# Designing a minibinder against PurQ

Our target is phosphoribosylformylglycinamidine synthase subunit PurQ from *Thermus thermophilus*.

Target sequence: MRWAIVRFPGANCDEDARFALEKAGIRAEFVWHTERDLRGFDGVFLPGGFSYGDYLRAGALAAKSPVMEAVRRFAEEGRYVVGVCNGFQILTEAGLLPGALLANLNLHFTCKEVGVRVERNDLPFTRLYPRGQVLRLPIAHGEGRYYADPETLARLEGEGLVVFRYAPLKDEADYNPNGSLHDIAGIVSEKGNVLGMMPHPERAVDEVLGNTDGLPFFLGLVKEVAR

Starting binder: MSEDAKKMKELIEEAFENMDDISEIYRIVSKEFLKIFLKYDDDREAHDELNELARYFMDLLFKKSNR

This is the structural model for those sequences.
Amino acid sequence: MRWAIVRFPGANCDEDARFALEKAGIRAEFVWHTERDLRGFDGVFLPGGFSYGDYLRAGALAAKSPVMEAVRRFAEEGRYVVGVCNGFQILTEAGLLPGALLANLNLHFTCKEVGVRVERNDLPFTRLYPRGQVLRLPIAHGEGRYYADPETLARLEGEGLVVFRYAPLKDEADYNPNGSLHDIAGIVSEKGNVLGMMPHPERAVDEVLGNTDGLPFFLGLVKEVAR
Amino acid sequence: MSEDAKKMKELIEEAFENMDDISEIYRIVSKEFLKIFLKYDDDREAHDELNELARYFMDLLFKKSNR
């Protein structure tokens, strides 16, 4: 199994994504944002990066990179696409997922661990988690506030497209770090193959750091035939 | 590229020495990172060198915010 990790200018979690995929036994390869061909890959990872929150032009430019035409075709073929943090922003800017990621309500860059509840476990990304499990995942963003209009939110809820929500770890009342509507931390496309999420599972795979809650996310990619 | 990387490392260390607000540290440092990444956007060796510094920066930022 081979996954492409797209390198946009300012990508800063691309090596974390490589480490996580390889730890799950997946061959991970970097692909530049100028590439136009993703043939031979089973999945595509869009990593986090600098300045998409503070430098909005870079995020919009990333969504228009030559590689995104290939990513769109890849997604239309029903192959796996995962966008984390700025990768989620790129997916919404490219129109592969609905909604937008806006400035955090408190206008602060947030860098901490948060509770993230698994809302459904019938996808490769979540099949190794019990439904309703609250994961401990790091976040690092200033523009992580998920927004969509009421009709889009109703469709996301009614069609079961919310995969992750912010949730309390220890009964704290203020568990939503950014003001995302409906506590949405991650969503999936109707076909179930394009996932966007703000928390970083690729940074929660190392026992040395004491947190492996993100590792089953990547292990699940190997244990099921792609849709 | 080595000169840009050296300046970038100095900026990181000066920011953490002189500032306490993680939002301001991130804003200043990430802006400079993006400028340099765009300057070398097709240079894979430069990207690898910058990526090591980026991981160093994010580790420091995470540690500071979780104290």
């Amino acid at each position: 199994m081979r996954w492409a990790i797209v390198r946009f200018p300012g990508a800063n979690c691309d090596e974390d994504a490589r480490f996580a995929l390889e730890k799950a036994g997946i061959r991970a390869e970097f692909v530049w944002h100028t590439e136009r061909d993703l043939r031979g890959f089973d999945g595509v990872f869009l990593p986090g990066g600098f300045s998409y929150g503070d430098y909005l032009r870079a995020g919009a430019l990333a969504a228009k990179s030559p590689v995104m035409e290939a990513v769109r075709r890849f997604a239309e073929e029903g192959r796996y696409v995962v966008g984390v943090c700025n990768g989620f922003q790129i997916l919404t800017e490219a129109g592969l997922l609905p909604g937008a990621l806006l400035a955090n309500l408190n206008l602060h860059f947030t860098c901490k661990e948060v509770g993230v509840r698994v809302e459904r476990n019938d996808l490769p990304f979540t099949r190794l988690y019990p439904r309703g499990q609250v994961l401990r995942l790091p976040i690092a963003h200033g523009e992580g506030r998920y927004y969509a209009d009421p009709e889009t939110l109703a469709r996301l809820e009614g069609e079961g497209l919310v995969v992750f929500r912010y949730a309390p770890l220890k009964d704290e009342a203020d568990y939503n770090p950014n003001g995302s509507l409906h506590d949405i931390a991650g969503i999936v496309s109707e076909k179930g193959n394009v996932l966007g999420m703000m928390p970083h599972p690729e940074r929660a795979v190392d026992e040395v750091l004491g947190n492996t809650d993100g590792l089953p996310f990547f292990l699940g990619l190997v244990k099921e035939v792609a849709r | 590229m080595s000169e840009d990387a050296k300046k970038m490392k100095e900026l990181i260390e000066e920011a953490f020495e002189n500032m306490d607000d993680i939002s301001e540290i991130y804003r200043i440092v990430s802006k400079e990172f993006l400028k340099i990444f765009l300057k070398y956007d097709d240079d894979r060796e430069a990207h690898d060198e910058l990526n090591e510094l980026a991981r160093y920066f994010m580790d420091l930022l995470f540690k500071k915010s979780n104290r």

Every structure and every effect on binding described here is computed, and none is measured.

## 1. L34Q, D41S and F62K

We begin with the binder mutations L34Q, D41S and F62K, which together are predicted to diminish binding. Binder L34 rests against target S51 and Y55, whereas glutamine meets target Y52 and hydrogen-bonds to D54. Binder S41 adds a backbone hydrogen bond to target H33, but K62 keeps only target C111, losing K112 and P138. Giving up hydrophobic packing may be the cost, so we keep the starting design as the baseline.

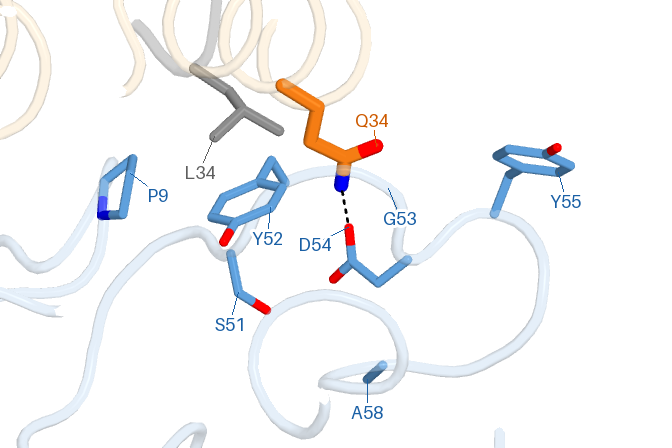
L34Q near target S51, Y52, D54 and Y55, with the old side chain gray, the new one orange and target residues blue. These views use one predicted model apiece and draw its polar contacts as dashes; the discussion ignores those that don't recur across predictions.

## 2. S65V

S65V is predicted to be tolerated, without benefit. The binder's serine hydrogen-bonds to the backbone of target C111. Valine has no hydroxyl and instead leans on C111 and K112, perhaps an even trade. We keep serine.

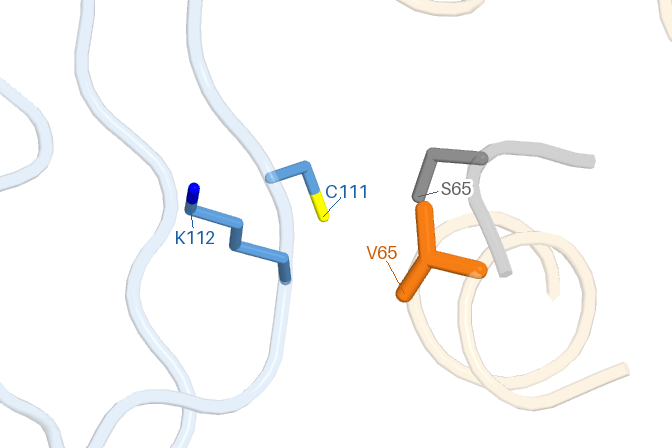
S65V beside target C111 and K112.

## 3. I22Y, S23F and L34F

Now take I22Y, S23F and L34F: this mutant is expected to reduce affinity sharply. In the baseline, binder I22 grazes target F109 and C111, and binder S23 hydrogen-bonds to the F109 backbone, which a phenylalanine side chain cannot do. The added rings may also crowd the interface, but the mutant cannot be placed reliably, so we have no new contacts to inspect.

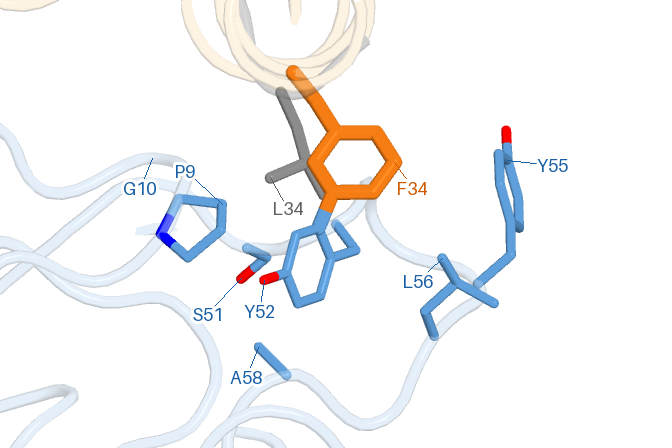
L34F among target S51, Y52 and Y55.

## 4. R27K and F62W

Pairing R27K with F62W is predicted to boost binding. Binder R27 touches target D54, while lysine finds no lasting partner. Binder W62 covers the same target patch as phenylalanine: C111, K112 and P138. Its larger ring may fill that surface better, though we cannot credit either mutation alone. Both enter the baseline.

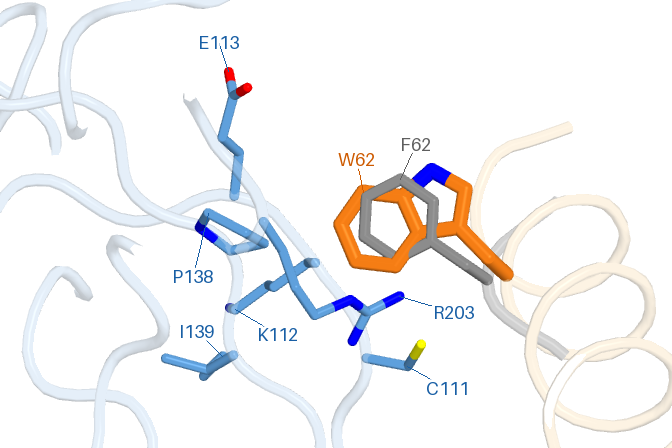
F62W against target C111, K112 and P138.

## 5. K27Y

K27Y is predicted to be damaging. Unlike the binder's lysine, tyrosine hydrogen-bonds to target E143. Farther away, however, binder D41 loses its backbone hydrogen bond to target W32, and binder R44 its salt bridge to target E35. Those losses may outweigh the gains, and lysine stays.

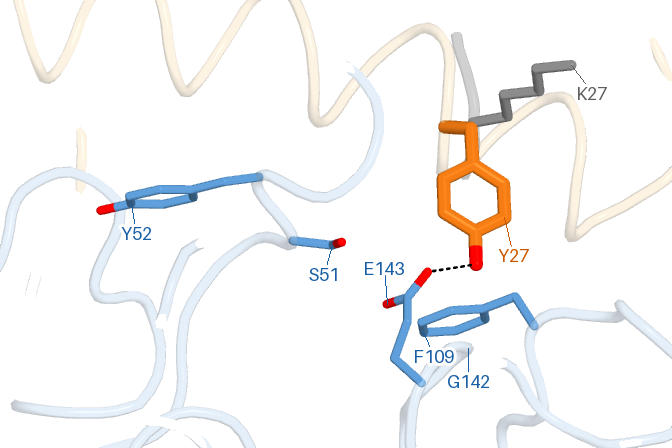
K27Y near target Y52, F109 and E143.

## 6. F16L, R44E and N51Q

With F16L, R44E and N51Q, expected affinity is about unchanged. Binder position 16 stays off the target, and E44 gives up arginine's salt bridge to target E35. Binder Q51 retains the hydrogen bond to target D14 and also reaches N12 and the A11 backbone. The effects may cancel, and we carry none forward.

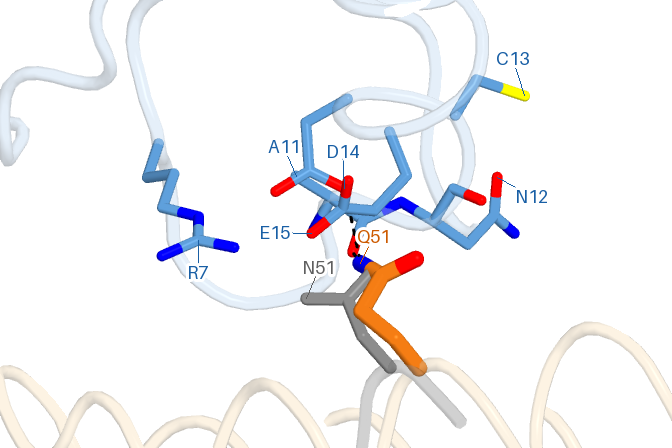
N51Q beside target A11, N12 and D14.

## 7. F37H, M58Q and S65I

F37H, M58Q and S65I are predicted to diminish binding greatly. In the baseline, binder F37 lies over target P9, G10 and F50, binder M58 also meets F50, and binder S65 hydrogen-bonds to target C111. No dependable arrangement emerges for the mutant, so we can only suspect that more polar side chains suit the surface around F50 poorly.

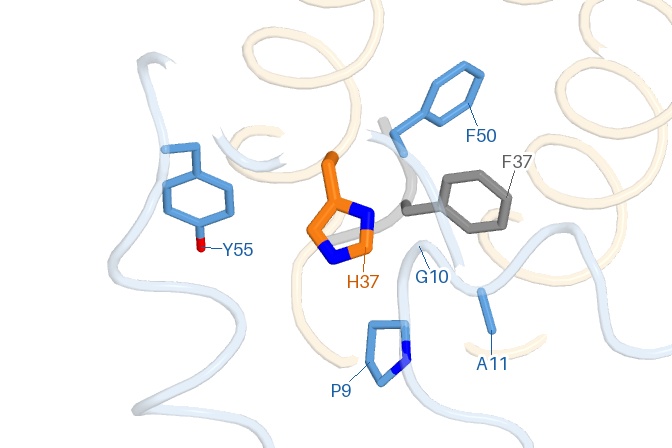
F37H near target P9, G10 and F50.

## 8. K27M, F37S and N51E

What about K27M, F37S and N51E? The combination is predicted to be severely damaging, and its placement is uncertain. Binder K27 has no stable contact to lose. Serine, though, removes the ring covering target P9, G10 and F50, and glutamate puts negative charge where asparagine bonds to target D14. Either could plausibly hurt, and the baseline stands.

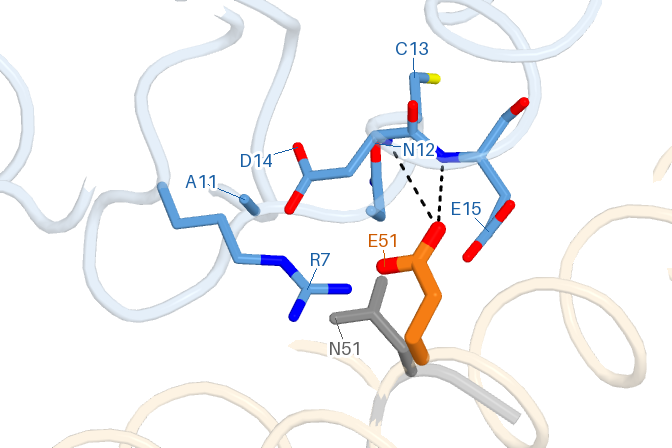
N51E near target R7, D14 and E15.

## 9. I22V, D41E and K64L

Next come I22V, D41E and K64L, together expected to enhance affinity. The local contacts do not explain it: binder V22 only brushes target F109, binder L64 has no regular partner, and binder E41 sits more loosely than aspartate against target P9, W32 and H33.

Elsewhere, binder Y26 gains a hydrogen bond to the target S51 backbone, while binder L34 and M58 reach target F50 and F109, respectively. The helices may be settling better. We adopt all three mutations.

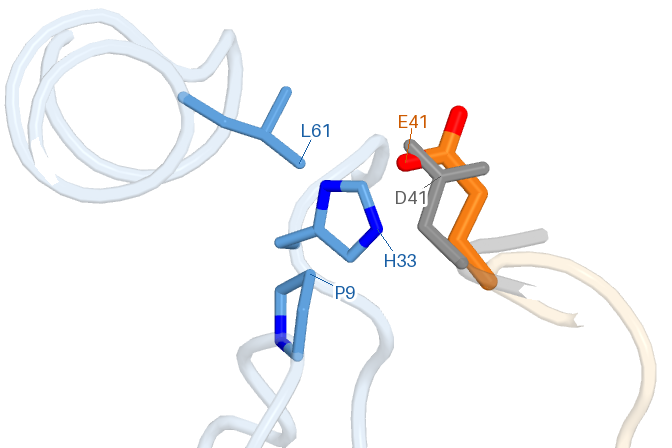
D41E beside target P9, H33 and L61.

## 10. L38F and E41P

L38F with E41P is predicted to leave binding much the same. Binder L38 touches only target P9, while phenylalanine adds Y52, Y55, L56 and L61. Binder P41 makes a backbone hydrogen bond to target H33. The contacts do not tell us why this broader packing brings no gain, and we keep neither mutation.

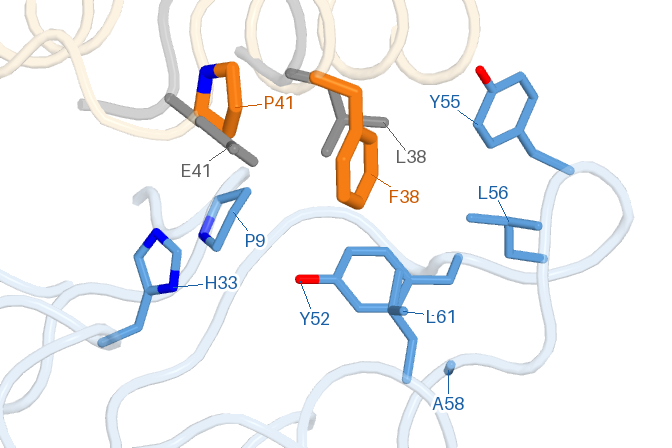
L38F and E41P among target P9, H33, Y55 and L61.

## 11. L38Y

L38Y alone is predicted to be advantageous. The binder's tyrosine keeps target P9 and extends to L61, while binder N51 gains a hydrogen bond to the target A11 backbone. A ring bridging those nonpolar residues may help. Phenylalanine reaches them too, but comes with E41P, so we cannot say whether the hydroxyl or the proline makes the difference. Y38 joins the baseline.

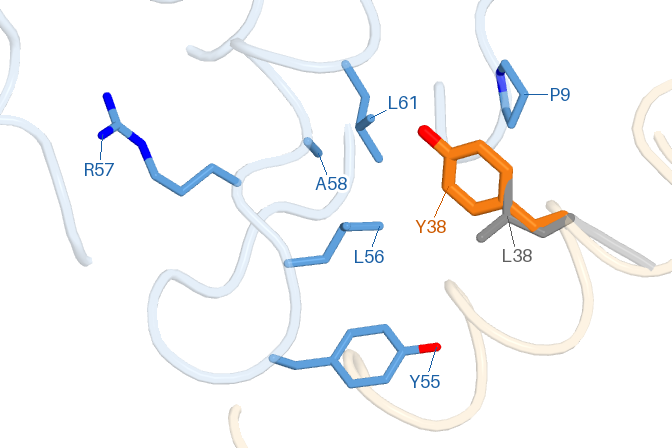
L38Y near target P9, A58 and L61.

## 12. S23T, F33M and H47Y

For S23T, F33M and H47Y, we expect little change in affinity. Binder T23 preserves the hydrogen bond to the target F109 backbone, and binder M33 still meets target F50. Like histidine, binder Y47 lies against target R7 and W32 and bonds to D14, adding a bond to the F8 backbone. Each replacement seems to do roughly the old job, and the baseline stays.

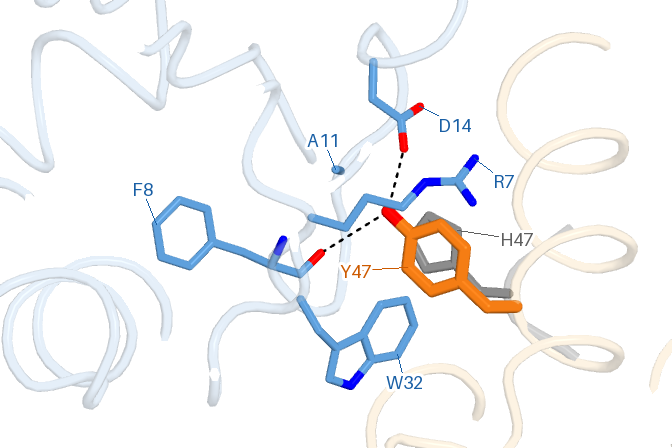
H47Y among target R7, F8, D14 and W32.

## 13. A15T, F33M and H47Y

Here A15T accompanies F33M and H47Y, and the mutant is predicted to be neutral. Binder position 15 makes no sustained target contact either way. Binder M33 again holds target F50, and binder Y47 holds target R7, D14 and W32. That continuity probably explains the result, and nothing is adopted.

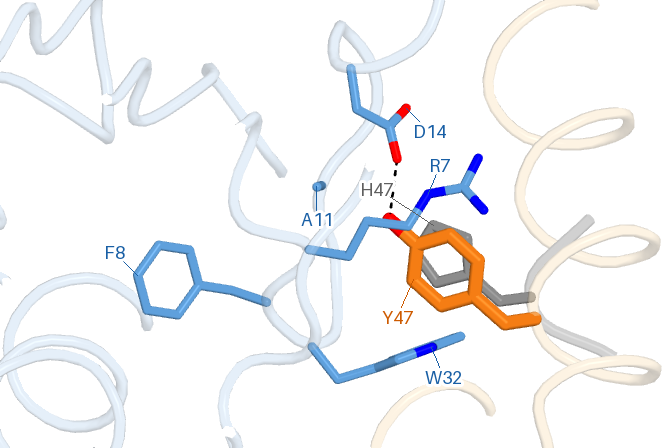
H47Y with target R7, D14 and W32.

## 14. H47Y, N51R and S65A

H47Y, N51R and S65A are predicted to diminish binding, though with some doubt. Binder R51 forms salt bridges with target D14 and E15 but approaches the target's positive R7. Binder Y47 lacks histidine's bond to target D14, and binder A65 lacks serine's bond to target C111. Repulsion and lost hydrogen bonds may outweigh the new pairings, so we retain the baseline.

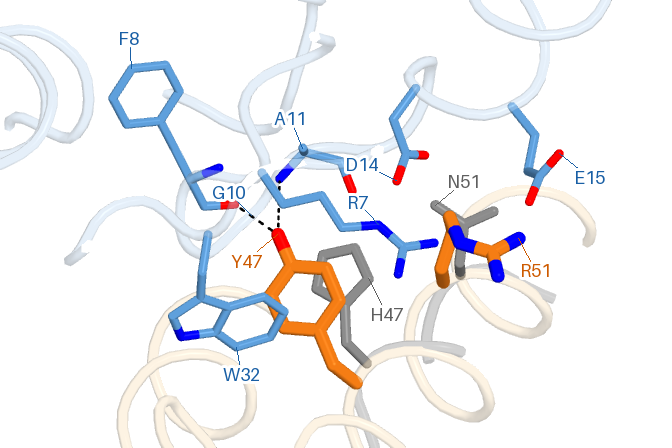
H47Y and N51R near target R7, D14, E15 and W32.

## 15. K35L and R44M

The pair K35L and R44M is predicted to be tolerated. Binder position 35 goes from no persistent contact to skimming target L56. Binder M44 rests on target W32 as arginine does, suggesting that this contact needs no charge. With no gain, both are set aside.

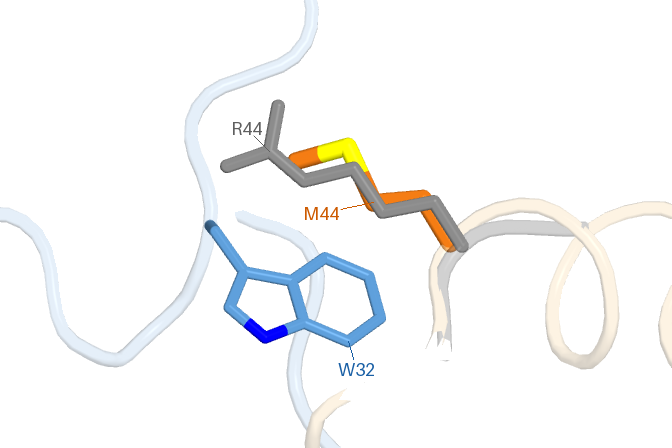
R44M against target W32.

## 16. H47Y

On its own, H47Y is expected to leave affinity essentially level. Tyrosine preserves histidine's contacts with target R7, D14 and W32 and adds a hydrogen bond to the F8 backbone, while binder S23 loses its bond to target H108. The two rings appear interchangeable here, and histidine stays.

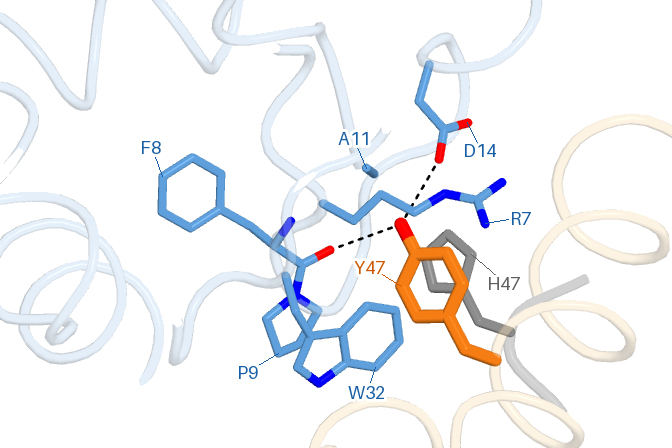
H47Y beside target R7, F8, D14 and W32.

## 17. F33W

F33W is expected to reduce affinity drastically. Binder F33 sits against target F50, but tryptophan meets Y52 instead, and the binder shifts. Binder S30 and L34 also lose target F50. Since methionine is tolerated here in combination, the likely problem is the bulk of the indole ring. We keep phenylalanine.

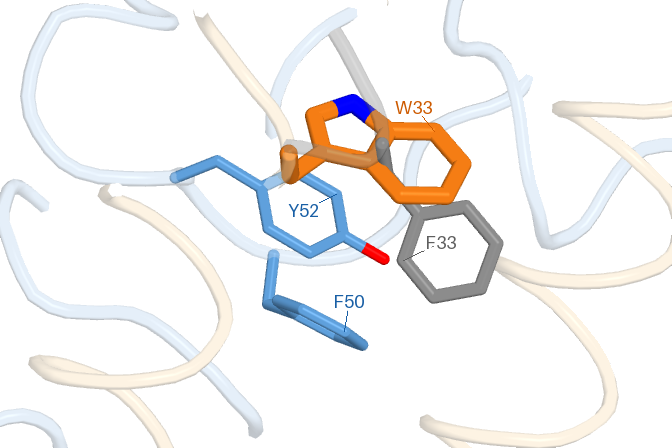
F33W near target F50 and Y52.

## The resulting design

The best design is mutant 11, carrying I22V, R27K, L38Y, D41E, F62W and K64L. It is predicted to bind far better than the start, with moderate confidence in the modelled interface.

Final binder: MSEDAKKMKELIEEAFENMDDVSEIYKIVSKEFLKIFYKYEDDREAHDELNELARYFMDLLWKLSNR

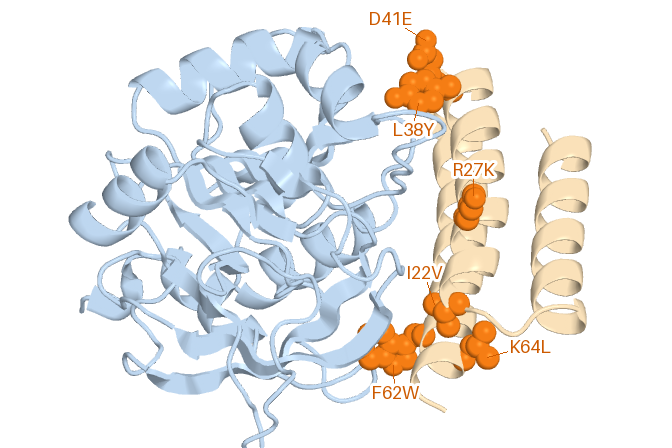
The final complex, with the target pale blue, the binder pale orange and side chains that differ from the start as orange spheres.

## What PurQ wants from a binder

The predictions favor a largely hydrophobic face around target F50 and F109, built from binder Y26, S30, F33, L34, F37, A54, F57, M58 and L61. On its flanks they favor large aromatics: binder Y38 across target P9 and L61 and, with credit shared with R27K, binder W62 over target C111, K112 and P138.

Polar anchors complete the modelled interface. Binder S23 and S65 offer hydroxyls to the target backbone, although valine is tolerated at 65. Target D14 takes hydrogen bonds from histidine or tyrosine at binder position 47 and a neutral amide at 51, while binder D48 pairs with target R7.

The predictions argue against tryptophan at binder position 33 and tyrosine at 27. On evidence from combined mutations only, they also discourage polar replacements at 34, 37, 58 and 62, charge at 51, and simultaneous aromatics at 22, 23 and 34. Above all, they favor keeping the fit around target F50 intact.